The target was a cation transporter dimerization domain-containing protein from an uncultured Pseudoalteromonas species; the sequence used may represent a single domain. Its binding site was a largely helical surface, flanked by loops, that mixed acidic and hydrophobic side chains.

Target sequence: LMDKELPDEEKQSIFDIAKMHPDVHGVHGIRTRQGGKIKFIQMHLELDDDLSLIRAHNVADEVEKMIVDCFESEVDILIHLDPLSVVVKH

The binder was a 122-residue nanobody (VHH) with this starting sequence: QVQLQESGGGLVQAGGSLRLSCAASGTSDSIDIAGWYRQAPGKERELVASIFPRGITNYADSVKGRFTISRDNAKNTVYLQMNSLKPEDTAVYYCAVSLLPGPYYDDSSFYWGQGTQVTVSS

Co-folded model of the target and the binder:
């Protein structure tokens, strides 16, 4: 019943992939679970306030595609988009 | 101390080719993810090519079909083969790599090279 987190190395890869995208200014709140053959990934991408809704959506899709490709399409990803002006600065 | 050694830049005529290399040293850790970025004067840094686990690659539209990223795990080295070069490819090119085992996503993610100048004359 209890799912395991992904290995630390895979969590690091997820973080690094998201940070590679030039429009992604930060990444936080990565949560992962392995549920059978499906990897469940949740994260927040910190984006520029000035991005249009369409561009921000495309950034999320681009990050998702890069992650899915690395994990052979057994991935269920939930990405939350955070404008920089609303990110808690701590 | 991890160090990245970039090489292969220089001056080339339009239509020519260059091969950039980025070797990681000072570590026994393996390259996990690598990318080549470029920055022309007055422009923002652009991700040009990336290589991921399992050999998956990604390219900026402006270089697709002309540039190829690759890696040699035995040498801990990443390459960028640049063919059919254009004057608009002129920039400083930077290698960035992450290593495994890494800082476990709560630390600095990438090591960066110092940059190598590529100049394409018309």
């Amino acid at each position: 019943l209890m799912d395991k987190e992904l290995p630390d190395e895979e969590k690091q890869s997820i973080f690094d992939i998201a940070k590679m995208h030039p429009d992604v200014h930060g990444v936080h709140g990565i949560r992962t679970r392995q549920g059978g053959k499906i990897k469940f990934i949740q994260m927040h991408l910190e984006l520029d306030d000035d991005l249009s809704l369409i561009r921000a959506h495309n950034v999320a899709d681009e990050v998702e595609k890069m992650i899915v490709d690395c994990f052979e399409s057994e991935v269920d990803i939930l990405i939350h988009l955070d404008p920089l002006s609303v990110v808690v600065k701590h | 101390q991890v160090q990245l050694q970039e090489s292969g830049g220089g001056l080339v005529q339009a239509g020519g080719s260059l091969r950039l290399s980025c070797a990681a040293s000072g570590t026994s850790d393996s390259i996990d993810i690598a990318g080549w970025y470029r920055q022309a004067p007055g422009k923002e840094r652009e991700l040009v090519a990336s290589i991921f686990p399992r050999g998956i690659t990604n390219y900026a539209d402006s270089v697709k079909g002309r540039f190829t990223i690759s890696r040699d795990n035995a040498k801990n080295t990443v390459y960028l083969q640049m063919n059919s070069l254009k004057p608009e490819d002129t920039a400083v090119y930077y290698c960035a790599v992450s290593l495994l085992p890494g800082p476990y996503y709560d630390d600095s993610s990438f090591y960066w090279g110092q940059g190598t100048q590529v100049t394409v004359s018309s």

Residues were numbered sequentially along each chain, not by an antibody convention. All structures and binding outcomes described here were computed, and none was measured. Each design was compared with the reference, meaning the best design up to that point, beginning with the starting nanobody.

In the starting model, nanobody I33 (CDR1) and F52 (CDR2) lay against target I17 and M20, with F52 also reaching M66 and C70. Nanobody framework residues Y37 and L47 met the target around M20, while CDR3 ran along target D8, E9, K11, Q12, F15 and D16.

Design 1 introduced D106→S in CDR3 and was predicted to leave binding essentially unchanged. The aspartate had made no persistent contact, and the serine only grazed target F15, suggesting that this charge mattered little. The starting nanobody remained the reference.

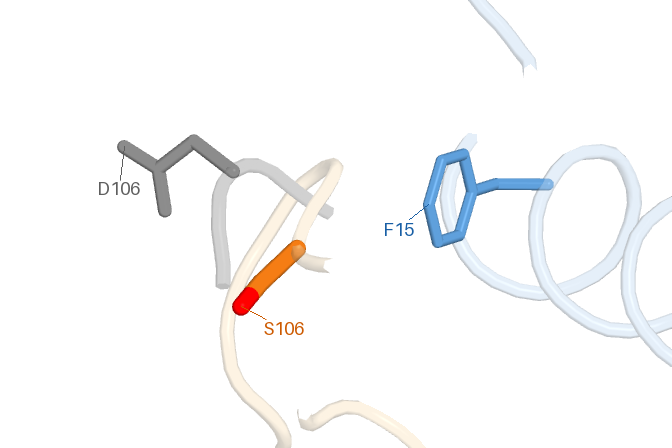
D106→S beside target F15, with the old binder overlaid on the new pose; in close-ups the old side chain is gray, the new one orange and target residues blue. Only one of the repeated predictions is pictured each time, with dashes for its possible hydrogen bonds; the text counts only contacts that most of the models share.

Design 2 combined G35→S in CDR1, S50→E in CDR2, and L100→Y and P103→I in CDR3. Predicted binding was much weaker, and the design was dropped. In the reference, G35 and S50 had bordered target M20, L100 had rested against E9, and P103 had brushed Q12. The mutant could not be placed reliably on the target. A glutamate beside the hydrophobic M20 may have been costly, but the mutations could not be separated.

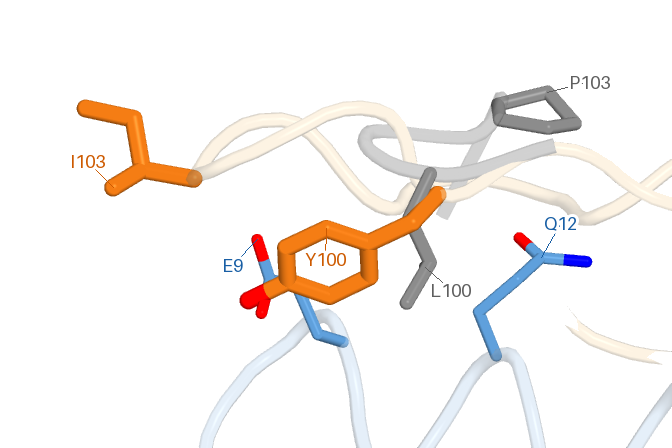
L100→Y and P103→I near target E9 and Q12, with the variant overlaid on the earlier pose.

In design 3, the CDR2 mutation F52→D was predicted to be severely damaging. The phenylalanine had covered target I17, M20, M66 and C70, whereas the aspartate variant gave no dependable bound model. The mutation probably both uncovered this hydrophobic patch and put a charge where it would be poorly solvated. F52 was retained.

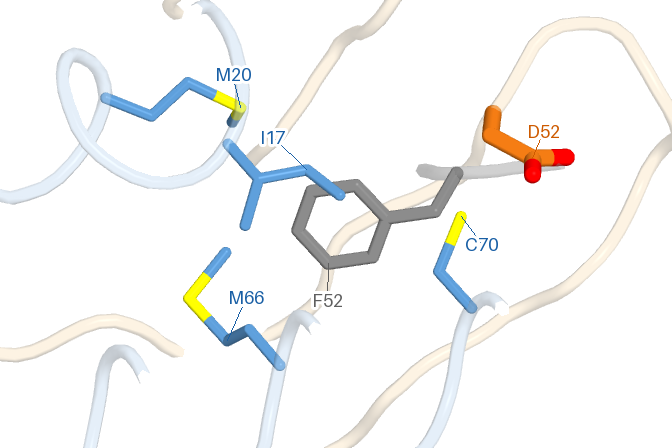
F52→D with target I17, M20, M66 and C70.

Design 4 paired I56→G in CDR2 with Y105→N in CDR3, which together were predicted to boost binding greatly. I56 had pressed against target D69, while glycine only skirted D69 and E72. Y105 had contacted target K11 and F15 and formed a backbone hydrogen bond to Q12; asparagine touched Q12 and F15 lightly. Elsewhere, nanobody F52 gained contact with D69 but left M20, N58 gained M66, and I33 and S98 lost their packing against D16. Smaller side chains may have let the loops settle differently, although neither mutation could be credited alone. This design became the reference.

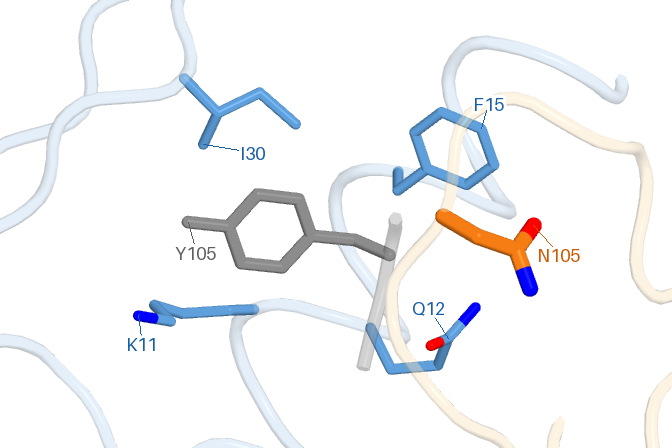
Y105→N with target K11, Q12, F15 and I30.

Design 5 changed the new CDR2 glycine through G56→P and was computed to be unfavorable. Proline sat against target C70 and E72, more closely than glycine had approached the target, so the added contact did not explain the result. Proline, like the original isoleucine, restricts the backbone more than glycine, and the loop may have needed that freedom. G56 stayed.

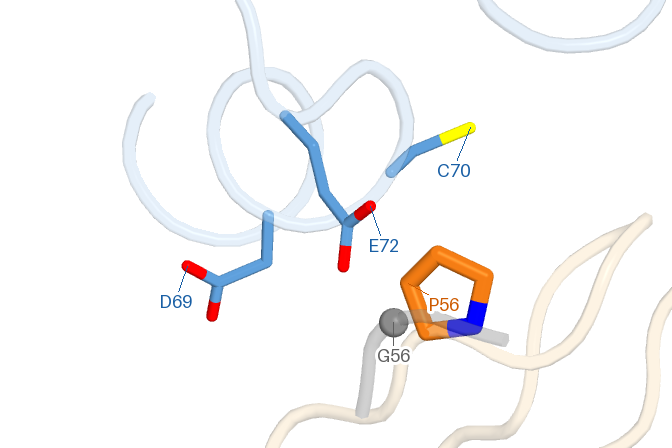
G56→P with target D69, C70 and E72.

The CDR3 mutations of design 6, S98→T and F110→L, were predicted to weaken binding. Threonine preserved the hydrogen bond to target D16 and added packing there. Leucine kept the phenylalanine's contact with M20 but no longer reached D16. Loss of the broad aromatic face was a plausible cause, though an effect of threonine could not be excluded. Neither mutation was kept.

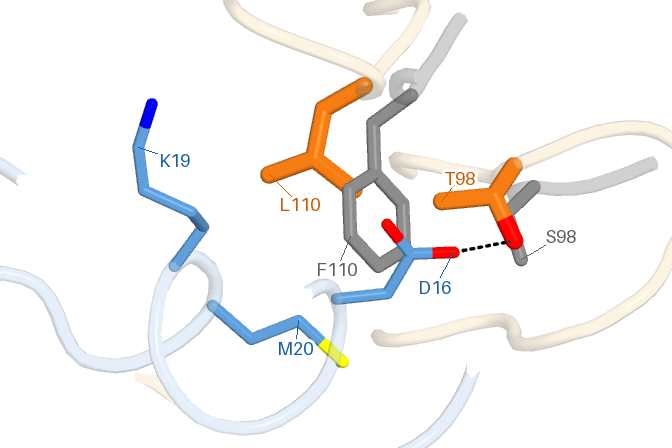
F110→L and S98→T with target D16, K19 and M20.

Design 7 carried Y104→L, D106→Y, D107→L and S108→R, all in CDR3, and was predicted to diminish binding sharply. Y104 had contacted target F15 and I30 and made a backbone hydrogen bond to Q12. Both aspartates had skimmed F15, and S108 had no lasting partner. The mutant's position on the target was unresolved, leaving the cause uncertain; so much change in size and charge may have reshaped the loop. The reference was unchanged.

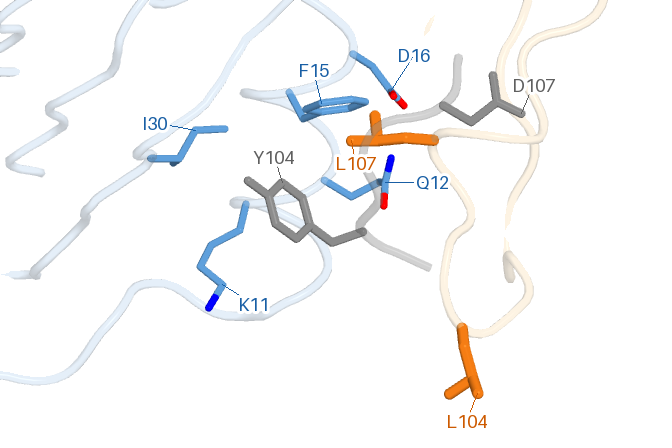
D107→L and Y104→L near target K11, Q12, F15, D16 and I30, with the variant overlaid on the earlier pose.

For design 8, with I33→Y in CDR1, N58→V in CDR2, and Y104→I and N105→H in CDR3, predicted binding was far weaker. No trustworthy complex emerged, and the design was discarded. I33 had fitted against target S13, I17 and M20, where tyrosine may have been too large. Valine could not supply the side-chain hydrogen bond to D69 made by N58, which had also contacted M66. The CDR3 mutations altered residues adjoining Q12 and F15 and could also have contributed.

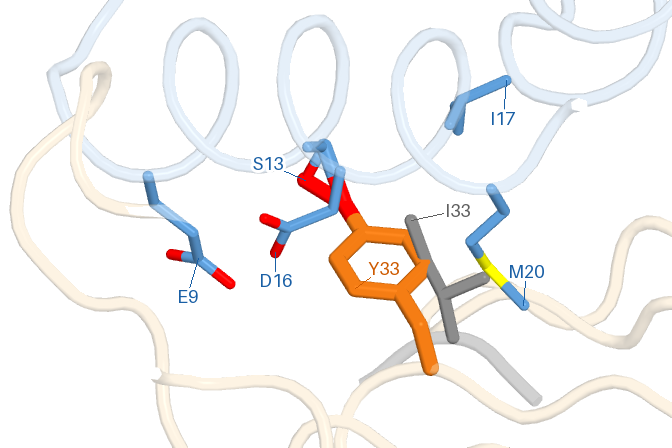
I33→Y with target E9, S13, D16, I17 and M20.

Design 9 made the single CDR1 mutation D32→H, which was predicted to strengthen binding. Aspartate had hydrogen-bonded to target S13 but sat near the similarly charged D16. Histidine kept that bond and also lay against E9. Removing a negative charge from an acidic neighborhood while retaining a hydrogen-bonding group probably accounted for the gain. This design became the reference.

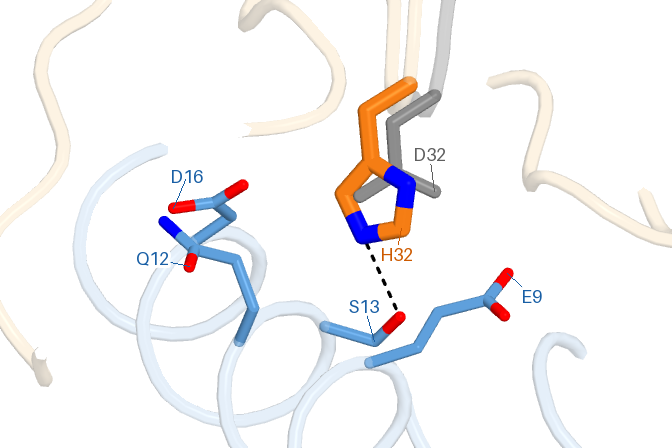
D32→H with target E9, Q12, S13 and D16.

In design 10, G35→T in CDR1 and P101→A in CDR3 were computed to be highly unfavorable. Position 35 still only grazed target M20, and position 101 remained without a stable contact. Nanobody L47 lost M20, while Y37 gained P22, D106 gained F15 and F110 gained K19. These shifts did not clearly explain so large a penalty, which may have reflected crowding at position 35 or a changed CDR3 shape. Both mutations were rejected.

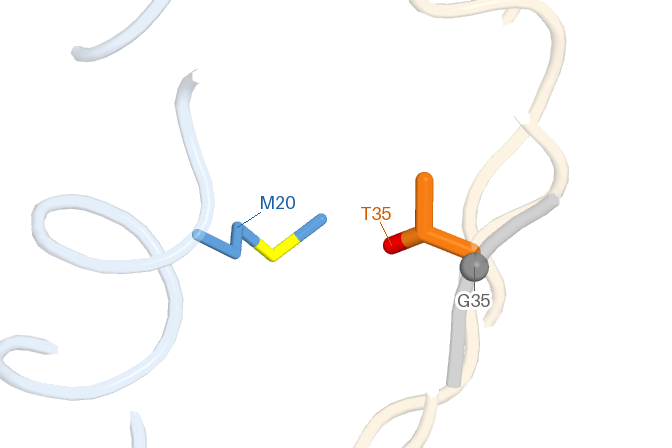
G35→T beside target M20.

Design 11 brought together G35→E in CDR1, F52→Q in CDR2, and D106→I and F110→Y in CDR3. They were predicted to weaken binding drastically and were not carried forward. F52 had spanned target I17, M66, D69 and C70, G35 and F110 had adjoined M20, and D106 had been at the edge of F15. The mutant had no well-defined binding orientation. A polar residue at position 52 echoed design 3, although a glutamate near M20 was another likely liability.

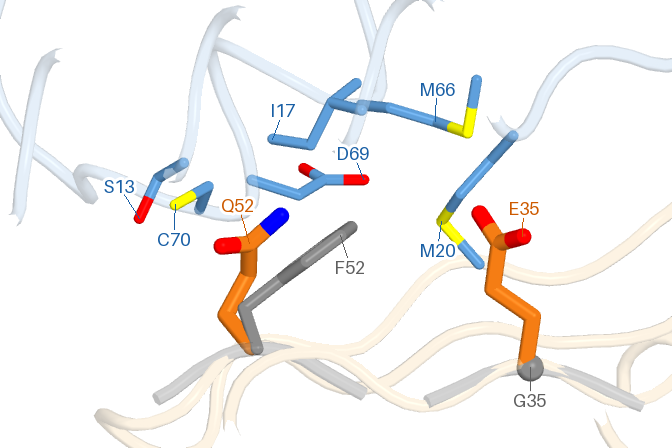
F52→Q and G35→E near target S13, I17, M20, M66, D69 and C70, with the variant overlaid on the earlier pose.

Design 12, N105→F in CDR3, was predicted to be tolerated, with no clear gain or loss. Asparagine had made only slight contact with target Q12, whereas phenylalanine settled against F15 and I30. This hydrophobic pairing was evidently insufficient by itself, and the reference kept N105.

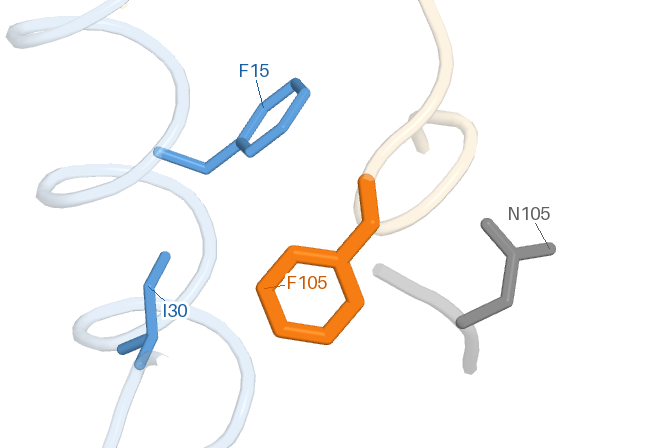
N105→F with target F15 and I30, with the old binder overlaid on the new pose.

Design 13 contained H32→Q in CDR1, T57→S and N58→W in CDR2, and S98→N in CDR3; the set was predicted to be very damaging. Glutamine lost the histidine's contacts with target E9 and S13, and serine lost a marginal contact with D69. Tryptophan met P22, giving up M66 and the hydrogen bond to D69. N98 still bonded to D16. The losses at positions 32 and 58 were the likeliest causes, and the design was set aside.

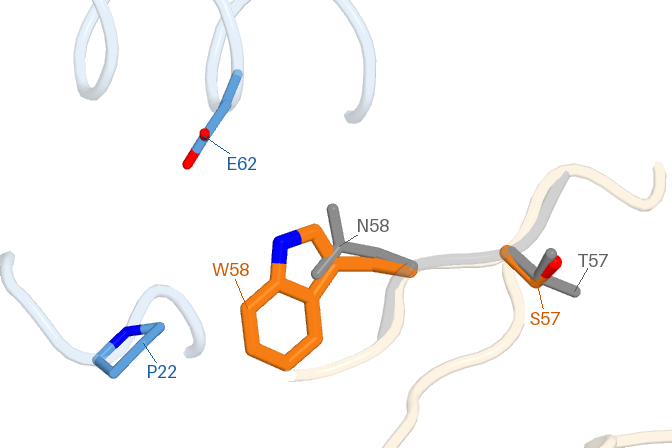
N58→W and T57→S with target P22 and E62, with the old binder overlaid on the new pose.

Design 14 combined I33→L in CDR1, P53→Y in CDR2, and D107→Q and F110→W in CDR3, and was predicted to diminish binding. Leucine contacted target D16 instead of S13, I17 and M20, and nanobody S98 lost its hydrogen bond to D16. Tyrosine made firmer contact with C70, Q107 gained a backbone hydrogen bond to Q12, and tryptophan still covered D16 and M20. These contacts apparently did not offset the losses, and the reference stood.

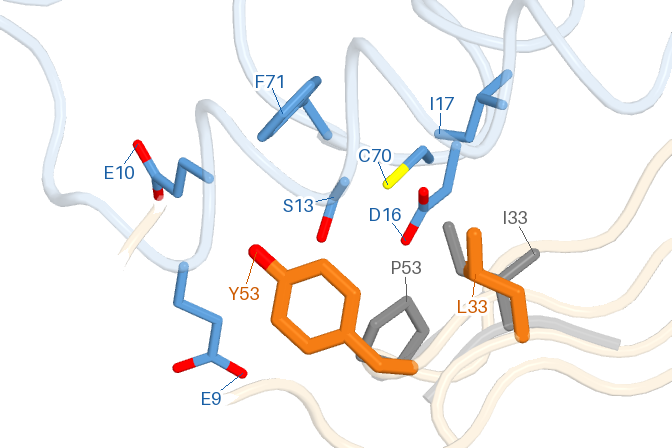
I33→L and P53→Y with target E9, E10, S13, D16, I17, C70 and F71.

With I33→L in CDR1 and Y104→I in CDR3, design 15 had about the same predicted binding as the reference. Here leucine retained target S13, I17 and M20 and added D16, suggesting that its displacement in design 14 depended on the accompanying mutations. I104 contacted K11 and Q12, whereas tyrosine had only brushed D8. Nanobody H32 also reached Q12, and L99 and G102 formed backbone hydrogen bonds to it, while L47 lost M66. The pair was not adopted.

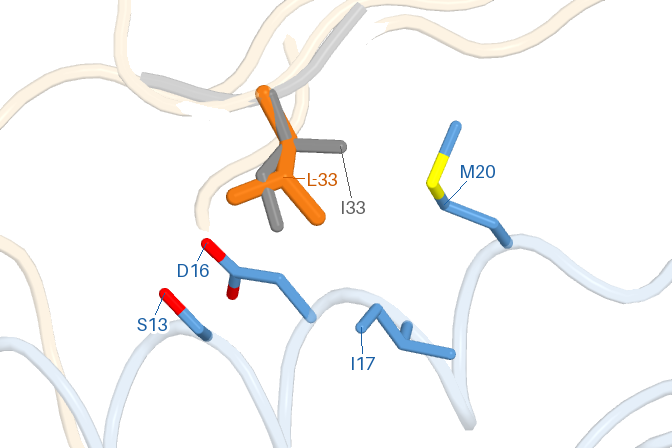
I33→L with target S13, D16, I17 and M20.

Design 16 introduced G55→D in CDR2 and L100→S, G102→L and N105→F in CDR3, a combination predicted to be advantageous. Position 55 lost a faint contact with target E72, and position 100 exchanged packing against E9 for a light touch on Q12. L102 reached Q12, which glycine had not done, and F105 lay across K11, Q12 and F15. Nanobody H32 gained Q12 and a hydrogen bond to the E9 backbone, and I33 regained D16. Since N105→F alone had been neutral, the benefit probably required at least one other mutation, perhaps through a closer fit around Q12. This design became the reference.

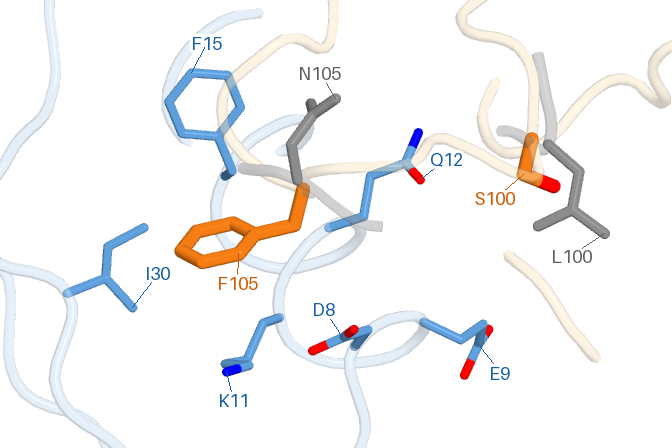
N105→F and L100→S with target D8, E9, K11, Q12, F15 and I30.

Design 16 was the best overall, with a confidently modelled interface and much stronger predicted binding than the starting nanobody. It carried D32→H, G55→D, I56→G, L100→S, G102→L and Y105→F, the last by way of asparagine.

Final sequence: QVQLQESGGGLVQAGGSLRLSCAASGTSDSIHIAGWYRQAPGKERELVASIFPRDGTNYADSVKGRFTISRDNAKNTVYLQMNSLKPEDTAVYYCAVSLSPLPYFDDSSFYWGQGTQVTVSS

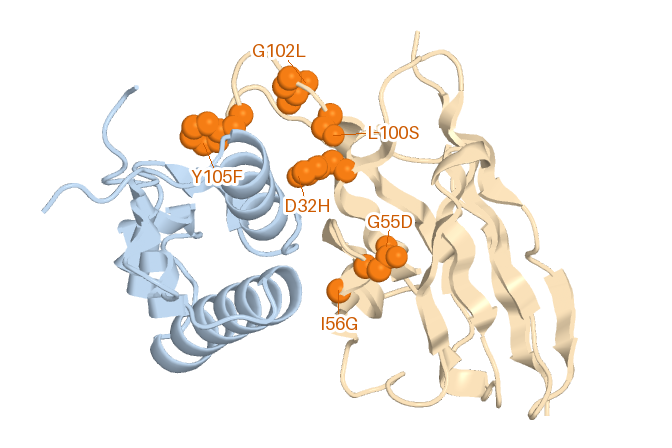
The final complex, with the target pale blue, the binder pale orange and side chains differing from the start as orange spheres.

The predictions favored hydrophobic cover over target I17, M20, M66 and C70, supplied by nanobody F52, a medium aliphatic residue at 33, and L47 and F110, with Y37 bonding to the M20 backbone. At the polar margins they favored histidine at 32 for target E9 and S13, a small hydrogen-bond donor at 98 for D16, and asparagine at 58 for D69. Glycine was preferred to proline at 56. CDR3 fitted around target Q12 and F15 through L102, F105 and S108, although extra contact there did not always help.

The clearest things to avoid were aspartate at 52, against the hydrophobic patch, and at 32, near target D16. Larger residues at 35, glutamate at 50 and replacements of F110 or N58 appeared only in designs with weaker predicted binding, but always alongside other mutations, so those cautions were less certain.